Minibinder mutants against a peptidase C39-like domain: questions and answers

This site poses a mixed chemical problem. Greasy and aromatic side chains lie close to a cluster of acids, and an exposed strand edge offers backbone hydrogen bonds. A binder must cover the first, answer the charge of the second and line up with the third. The target is a peptidase C39-like domain-containing protein from Bacteroidota, and the binder is a 69-residue minibinder. Structures and outcomes alike are computed, and no experiment backs them.

Target sequence: MANTDQQVSTSYDVMLEPQPDKLSCWAGSMAMLVGYQRQQSVTPESLAEEVGRSLRTSYDWDMLEDVKDHFGFQDIDLPSNASLYFSPQQWADWLSQYGPLWVTVVGSPSHAIIVKGIQGDLTPEGTTVDILNPWDINTAFDGDEVDFNPPNYGLSYTQSFADFTADFGNLDLADYGSWRVLYLPAN
Starting binder sequence: MSGQPAILLIFVPKDPEDEELFIYYFPVPVGPNGEEYSEEQVEKRIERVKKRFEKRGFRLVRVSKITLQ

Co-folded model of the target and the binder:
Amino acid sequence: MANTDQQVSTSYDVMLEPQPDKLSCWAGSMAMLVGYQRQQSVTPESLAEEVGRSLRTSYDWDMLEDVKDHFGFQDIDLPSNASLYFSPQQWADWLSQYGPLWVTVVGSPSHAIIVKGIQGDLTPEGTTVDILNPWDINTAFDGDEVDFNPPNYGLSYTQSFADFTADFGNLDLADYGSWRVLYLPAN
Amino acid sequence: MSGQPAILLIFVPKDPEDEELFIYYFPVPVGPNGEEYSEEQVEKRIERVKKRFEKRGFRLVRVSKITLQ
């Protein structure tokens, strides 16, 4: 009886940091969280310099562990259930407890985004998530031409939780192998 | 206040050694009475974009509805 009218509204002011290279989603997305923790802009270039890594490389799990150790990123303990989904309540609890989240969304090639907010009634259709993506391709078509080197400004958007979890939990669309959710503790 | 409805597409290379990923989006126009593109119009545009990326060796792995901020 008691929880029929639940609402959540959590959102963090995270500065969008576009990735400077097609392979450096890790630098863009992690710079967003480091900048949030430090309450000032951290560029992907300065983040990469701090850890001594090239912006022209993708990440693997060994590199991720090194960067994680350097900045103090932590894994969220994933629930030990058989579900391919996490509920809106679970994401709301994570955001409330841990702040903005670094989330893998594609395992091969690797890509990561920031989930910085969640609001709504905790139903999948009545709940939205706030997302920052360090990569954005906005191409123009002229016949068969596609511009594969457009400027990248990153992308800030919201998405219904139903659509977010369909993207996130659909194992048939991509090799998710092992996906992770990271946070950066407050200083 | 209300953001721009859009369709987000994620493409990955067919070659497993290629690490390039493309994220493409297009706005969904709102008609004079506030109606969006028909589902058929959206699907046709998705298919056209998909075919162009396929010619370059990419596979569509994700189609999502988003609201641009």
């Amino acid at each position: 009886m008691a929880n029929t009218d639940q609402q959540v509204s959590t959102s963090y002011d995270v500065m969008l940091e576009p990735q400077p290279d097609k392979l450096s989603c890790w630098a863009g997305s992690m710079a967003m969280l480091v900048g949030y923790q430090r309450q000032q802009s951290v560029t992907p270039e300065s983040l990469a310099e701090e850890v001594g890594r090239s912006l022209r490389t993708s990440y693997d799990w060994d590199m991720l562990e090194d960067v994680k150790d350097h900045f103090g990123f932590q894994d969220i303990d994933l629930p030990s259930n058989a579900s391919l989904y996490f509920s809106p309540q679970q994401w709301a609890d994570w955001l409330s407890q841990y702040g903005p989240l670094w989330v893998t969304v594609v395992g091969s090639p690797s890509h990561a985004i920031i989930v910085k907010g969640i609001q709504g009634d905790l139903t999948p259709e009545g709940t939205t998530v706030d997302i920052l993506n360090p990569w954005d391709i906005n191409t123009a078509f002229d016949g068969d031409e596609v511009d594969f080197n457009p400027p990248n400004y990153g992308l800030s958007y919201t998405q219904s939780f139903a659509d977010f979890t369909a993207d996130f939990g659909n194992l048939d669309l991509a090799d998710y192998g092992s996906w992770r959710v990271l946070y950066l503790p407050a200083n | 206040m209300s953001g721009q409805p859009a369709i987000l597409l994620i493409f990955v290379p067919k070659d497993p050694e290629d690490e390039e990923l493309f994220i493409y989006y297009f706005p969904v126009p709102v008609g004079p009475n506030g109606e969006e593109y028909s589902e058929e119009q959206v699907e046709k545009r998705i298919e056209r974009v998909k075919k162009r990326f396929e010619k370059r060796g990419f596979r569509l792995v994700r189609v999502s509805k988003i609201t641009l901020q």

Each mutant is built on the best design so far and compared with it.

1. Q: L8W+R62Y changes binder strands 1 and 3. What does the pair do?
A: It is predicted to be harmful, so the start remains the best design so far. Binder Trp8 packs on target Leu155 and Tyr157, which Leu8 only grazed. Arg62 had a salt bridge with target Asp167; Tyr62 keeps a hydrogen bond there and adds one to the backbone of Asp163. Losing the positive charge beside an acid may contribute, but the pair hides each mutation's share.

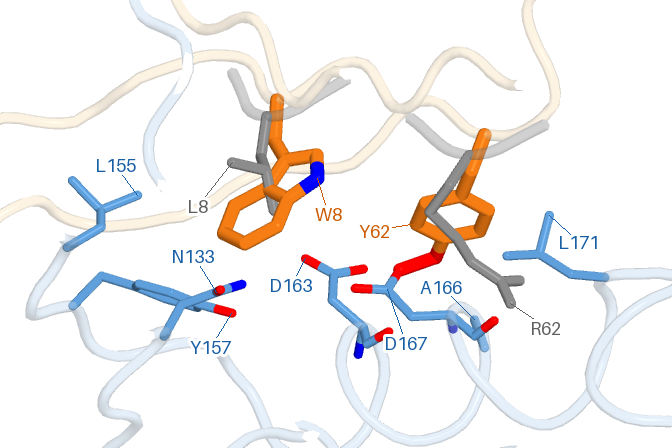
Close-up of L8W+R62Y, old side chains gray, new ones orange and target residues blue, including Leu155, Tyr157, Asp163 and Asp167. Dashes in these pictures mark polar contacts in a single prediction; the text follows the consensus of the predictions, so the two can differ.

2. Q: R52W sits in binder helix 1 and L68P in strand 3. How does this mutant fare?
A: The prediction is harmful, and neither mutation is kept. Trp52 still packs on target Phe141 and Val146 and adds Phe148, but Arg52's hydrogen bond to the backbone of Gly143 is gone. Leu68 packed on target Leu155, whereas Pro68 makes only slight contact with Ser156 and Tyr157. The smaller proline probably covers less greasy surface, though the two effects cannot be separated.

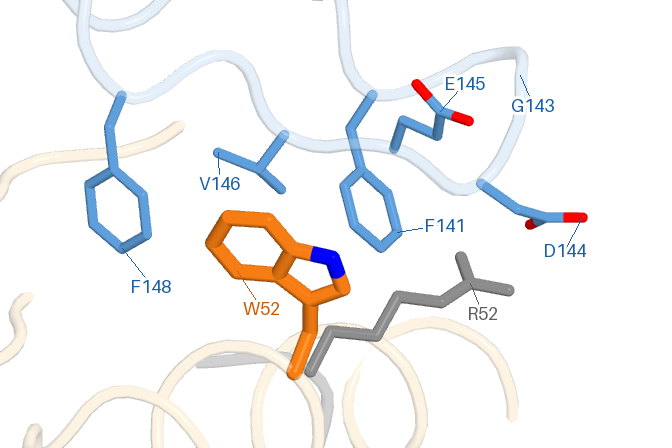
Close-up of R52W with target residues Phe141, Gly143, Val146 and Phe148.

3. Q: I23P+Y24K alters a binder loop and the start of strand 2. Helpful or not?
A: Helpful, by prediction, and both mutations are carried forward. Ile23 packed on target His111 and Trp135 and paired backbone to backbone with Ile137; Pro23 packs on Pro109, and its backbone bonds to Trp135. Tyr24 packed on target Thr139 and Phe141, while Lys24 only grazes Trp135. The whole binder shifts, with contacts both won and lost, so the contacts do not clearly explain the gain.

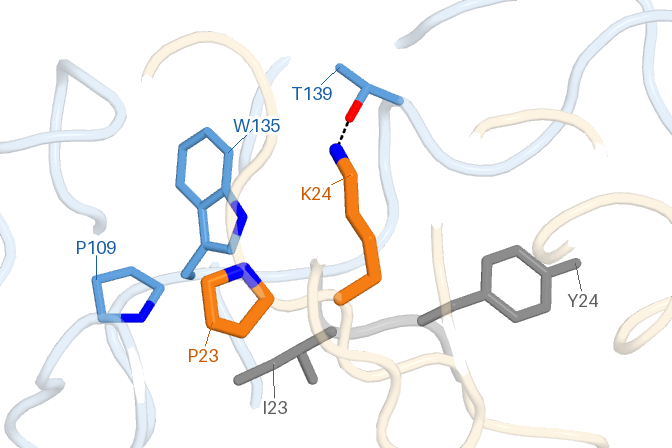
Close-up of I23P+Y24K, the old binder laid onto the new pose, with target residues Pro109, Trp135 and Thr139.

4. Q: What follows from E20Q+R52L, one mutation in a loop and one in helix 1?
A: No real change: the pair is predicted to be harmless, and the best design so far stands. Glu20 had a salt bridge with target Lys22, which uncharged Gln20 merely grazes. Position 52 trades packing on target Asp144 for packing on Val146. A new salt bridge from binder Arg62 to target Asp163 may offset the lost one.

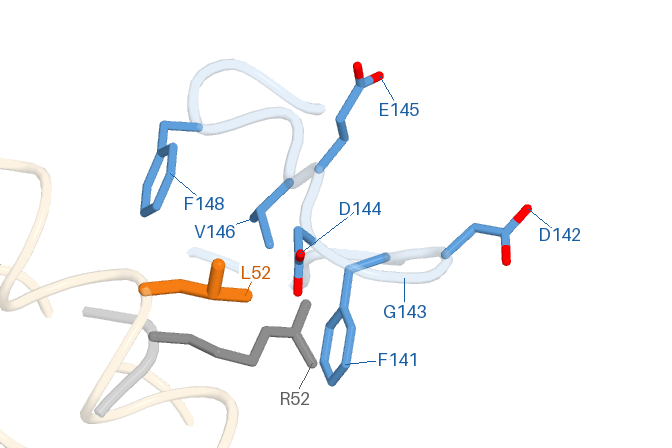
Close-up of R52L with target residues Phe141, Asp144, Val146 and Phe148.

5. Q: Y25F lies in binder strand 2 and R48Y in helix 1. Does this mutant move the prediction?
A: Hardly; it is predicted to be harmless and is not adopted. Tyr25 packed on target His111. Phe25 does too, adding Asn133, Trp135 and a backbone pairing with Ile137. Arg48 had no steady target contact, and Tyr48 only grazes Phe141. Phenylalanine keeps the aromatic ring, which may be why the swap is tolerated.

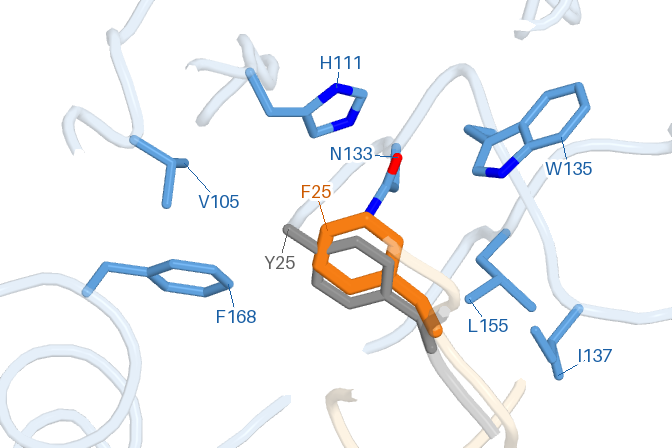
Close-up of Y25F with target residues His111, Asn133, Trp135 and Ile137.

6. Q: F22P is a single mutation in the binder loop before strand 2. What is its effect?
A: It is predicted to be helpful and joins the best design so far. Phe22 packed on target Lys22, Leu23 and Pro109; Pro22 keeps only Lys22. Nearby, binder Pro23 now packs on target His111 and Lys24 on Trp135, although Glu20 loses its salt bridge with Lys22. Perhaps the smaller side chain makes room for its neighbours.

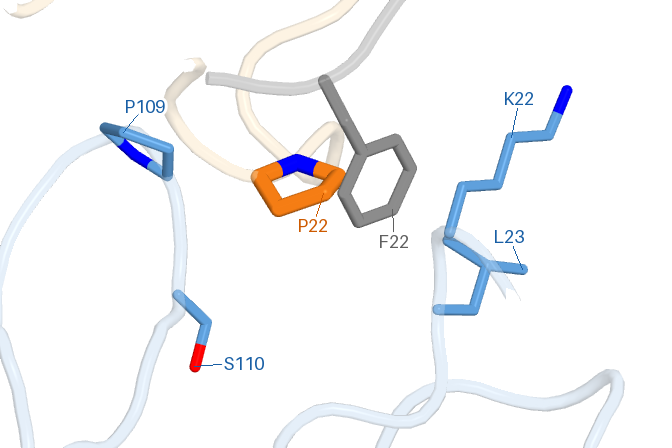
Close-up of F22P with target residues Lys22, Leu23, Pro109 and Ser110.

7. Q: Y25F returns, now with R56K in helix 1. What happens in this newer background?
A: This mutant is predicted to be helpful, and both mutations are kept. Tyr25 packed on target His111 and Trp135, with a backbone hydrogen bond to Trp135; Phe25 packs on His111 and Phe168. Arg56 gives up salt bridges with target Asp144 and Glu145, and Lys56 packs on Phe141 instead. A ring without a hydroxyl plausibly suits Phe168, but the gain belongs to the pair.

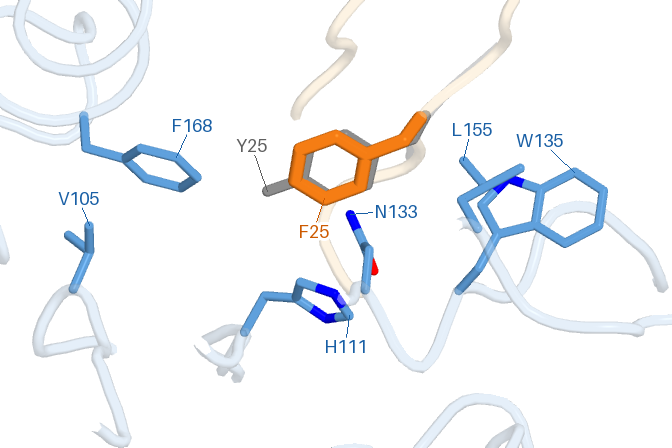
Close-up of Y25F with target residues His111, Trp135 and Phe168.

8. Q: K24V replaces a charged side chain in strand 2 with a greasy one. Does it matter?
A: Little; the mutation is predicted to be harmless, and Lys24 stays. Lys24 only grazes target Lys22 and Ile137, and Val24 only grazes Ile137. With so little contact either way, the side chain's character probably counts for little. Binder Arg59 also loses a salt bridge with target Asp172, without visible cost.

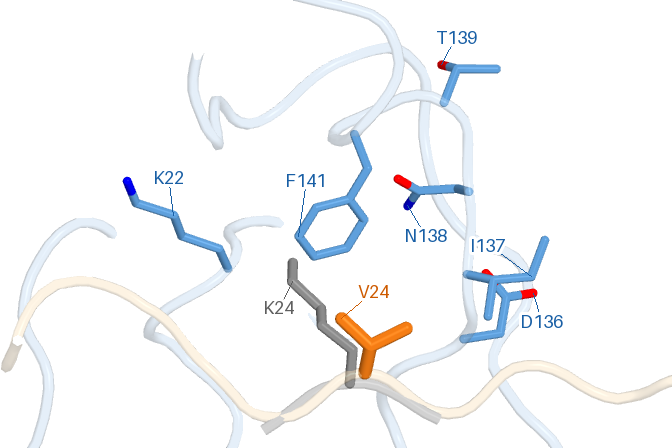
Close-up of K24V with target residues Lys22, Ile137 and Phe141.

9. Q: I10A trims a side chain in binder strand 1. What is the consequence?
A: The mutation is predicted to be very harmful and is dropped. Ile10 packs on target Asp167, while Ala10 has no steady target contact. The likely reason is size: alanine is too small to replace that packing.

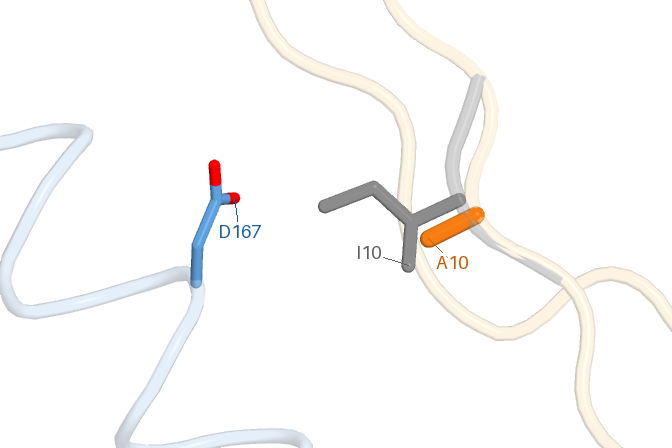
Close-up of I10A with target residue Asp167.

10. Q: E19Y puts an aromatic ring in a binder loop. Better, worse or neither?
A: Neither: it is predicted to be harmless, and Glu19 remains. Glu19 lightly touched target Leu23 and Ser108; Tyr19 packs on Ser108. The larger side chain finds more contact, but the backbone hydrogen bond from binder Glu20 to target Lys22 disappears, which may cancel the benefit.

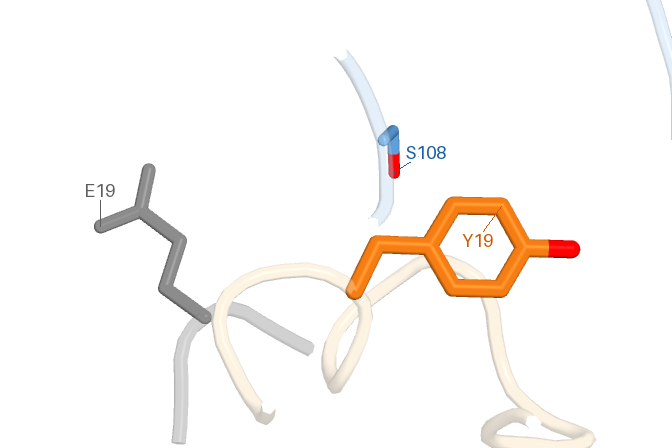
Close-up of E19Y, the old binder laid onto the new pose, with target residue Ser108.

11. Q: Q69H changes the binder's last residue. What does the prediction say?
A: Harmless, with no gain to carry forward. Both side chains pack on target Ser156 and Tyr157, and both residues pair backbone to backbone with Ser156. His69 adds a hydrogen bond to Thr158. The shared backbone pairing probably explains the tolerance, since it does not depend on the side chain.

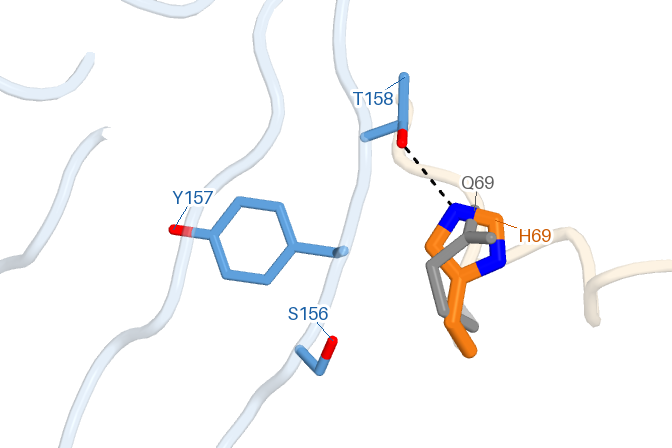
Close-up of Q69H with target residues Ser156, Tyr157 and Thr158.

12. Q: L21W+S64K enlarges one loop residue and one in strand 3. How does the mutant do?
A: It is predicted to be very harmful and is rejected. Leu21 barely met target Pro109, whereas Trp21 packs on Lys22 and Phe148. Ser64 packed on target Asp163 and hydrogen-bonded to Asp167; Lys64 forms a salt bridge with Asp167. These local gains do not explain the result. Binder Ile10 does lose its packing on Asp167, perhaps because the bulkier side chains disturb the fit.

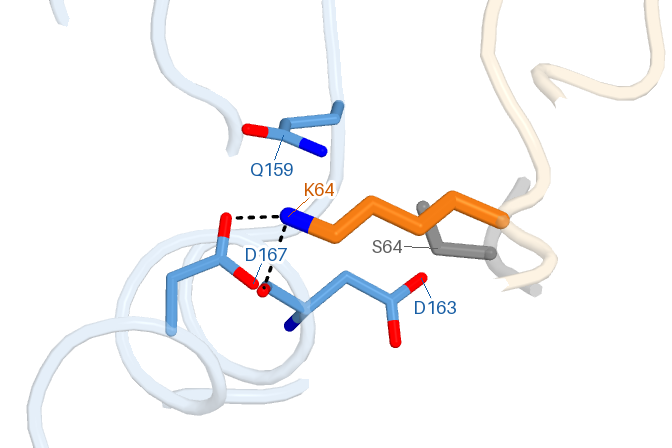
Close-up of S64K with target residues Gln159, Asp163 and Asp167.

13. Q: I66R places a charge in the middle of strand 3. What becomes of the interface?
A: The mutation is predicted to be very harmful, and Ile66 is retained. Ile66 packs on target Tyr157 and Gln159; with Arg66 the model no longer settles on a trustworthy placement of the binder. A long, charged side chain is probably a poor substitute for a compact greasy one here.

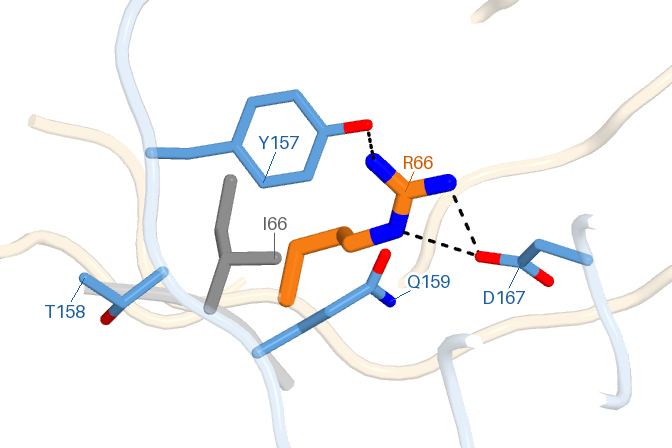
Close-up of I66R with target residues Tyr157, Gln159 and Asp167.

14. Q: E19N+R62K pairs a loop mutation with a charge-preserving one in strand 3. Is it tolerated?
A: No, the pair is predicted to be very harmful. Position 19 touches the target only lightly before and after. Arg62 has salt bridges with target Asp163 and Asp167 and packs on Ala166; Lys62 keeps just a hydrogen bond to the backbone of Ala166. Positive charge alone seems insufficient, though the pairing leaves some doubt.

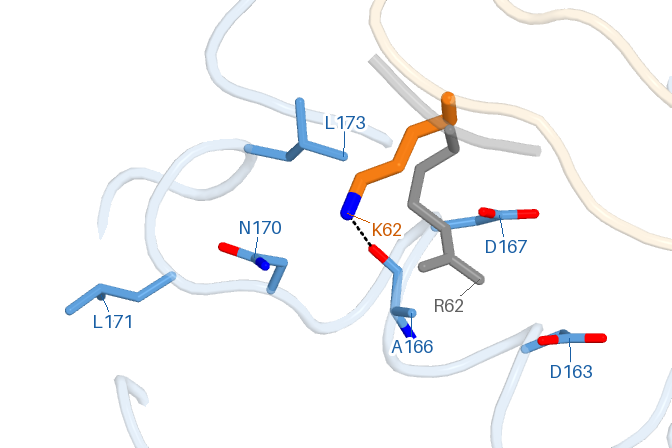
Close-up of R62K with target residues Asp163, Ala166 and Asp167.

15. Q: What does F53Y+R62N do, in helix 1 and strand 3?
A: It is predicted to be harmful, leaving the best design so far unchanged. Phe53 packed on target Phe141 and Phe148, but Tyr53 packs on Ile137. Asn62 hydrogen-bonds to target Asp167 and Asn170 without Arg62's salt bridges. Asparagine's lack of charge may hurt beside these acids, but the shares stay unresolved.

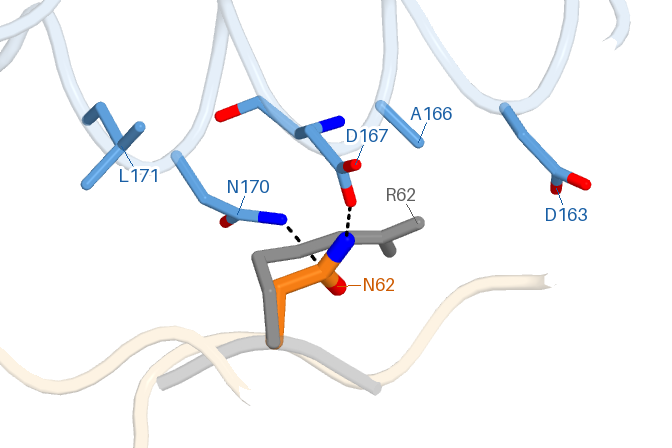
Close-up of R62N with target residues Asp163, Asp167 and Asn170.

The overall best is therefore the mutant from question 7, carrying F22P, I23P, Y24K, Y25F and R56K. It is predicted to be far better than the start.

Final binder sequence: MSGQPAILLIFVPKDPEDEELPPKFFPVPVGPNGEEYSEEQVEKRIERVKKRFEKKGFRLVRVSKITLQ

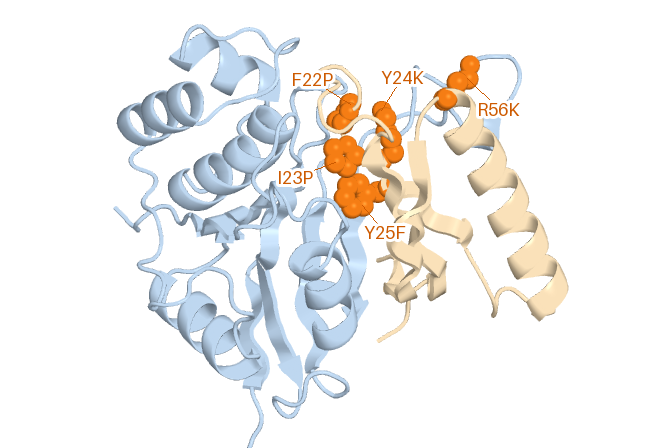
The whole final complex, target pale blue and binder pale orange, with side chains that differ from the start as orange spheres.

What does this target want from a binder? The predictions favor a compact greasy residue at binder positions 10 and 66: alanine at 10 and arginine at 66 each fail alone. They also favor arginine at 62, facing target Asp163 and Asp167. Tyrosine, lysine and asparagine there all appear in losing mutants, though always with a partner mutation. An aromatic ring at 25 suits the surface near His111 and Phe168, with phenylalanine at least tolerated.

In the loop, proline at 22 is supported by itself; proline at 23 is supported only together with Y24K. Positions 19, 24 and 69 accept some variety. Keeping Phe53, Ser64 and Leu68 is sensible but less certain, because their replacements were tested only in pairs. Above all, avoid trimming the greasy contacts, placing a charge at 66, or assuming that added contacts mean a better predicted interface.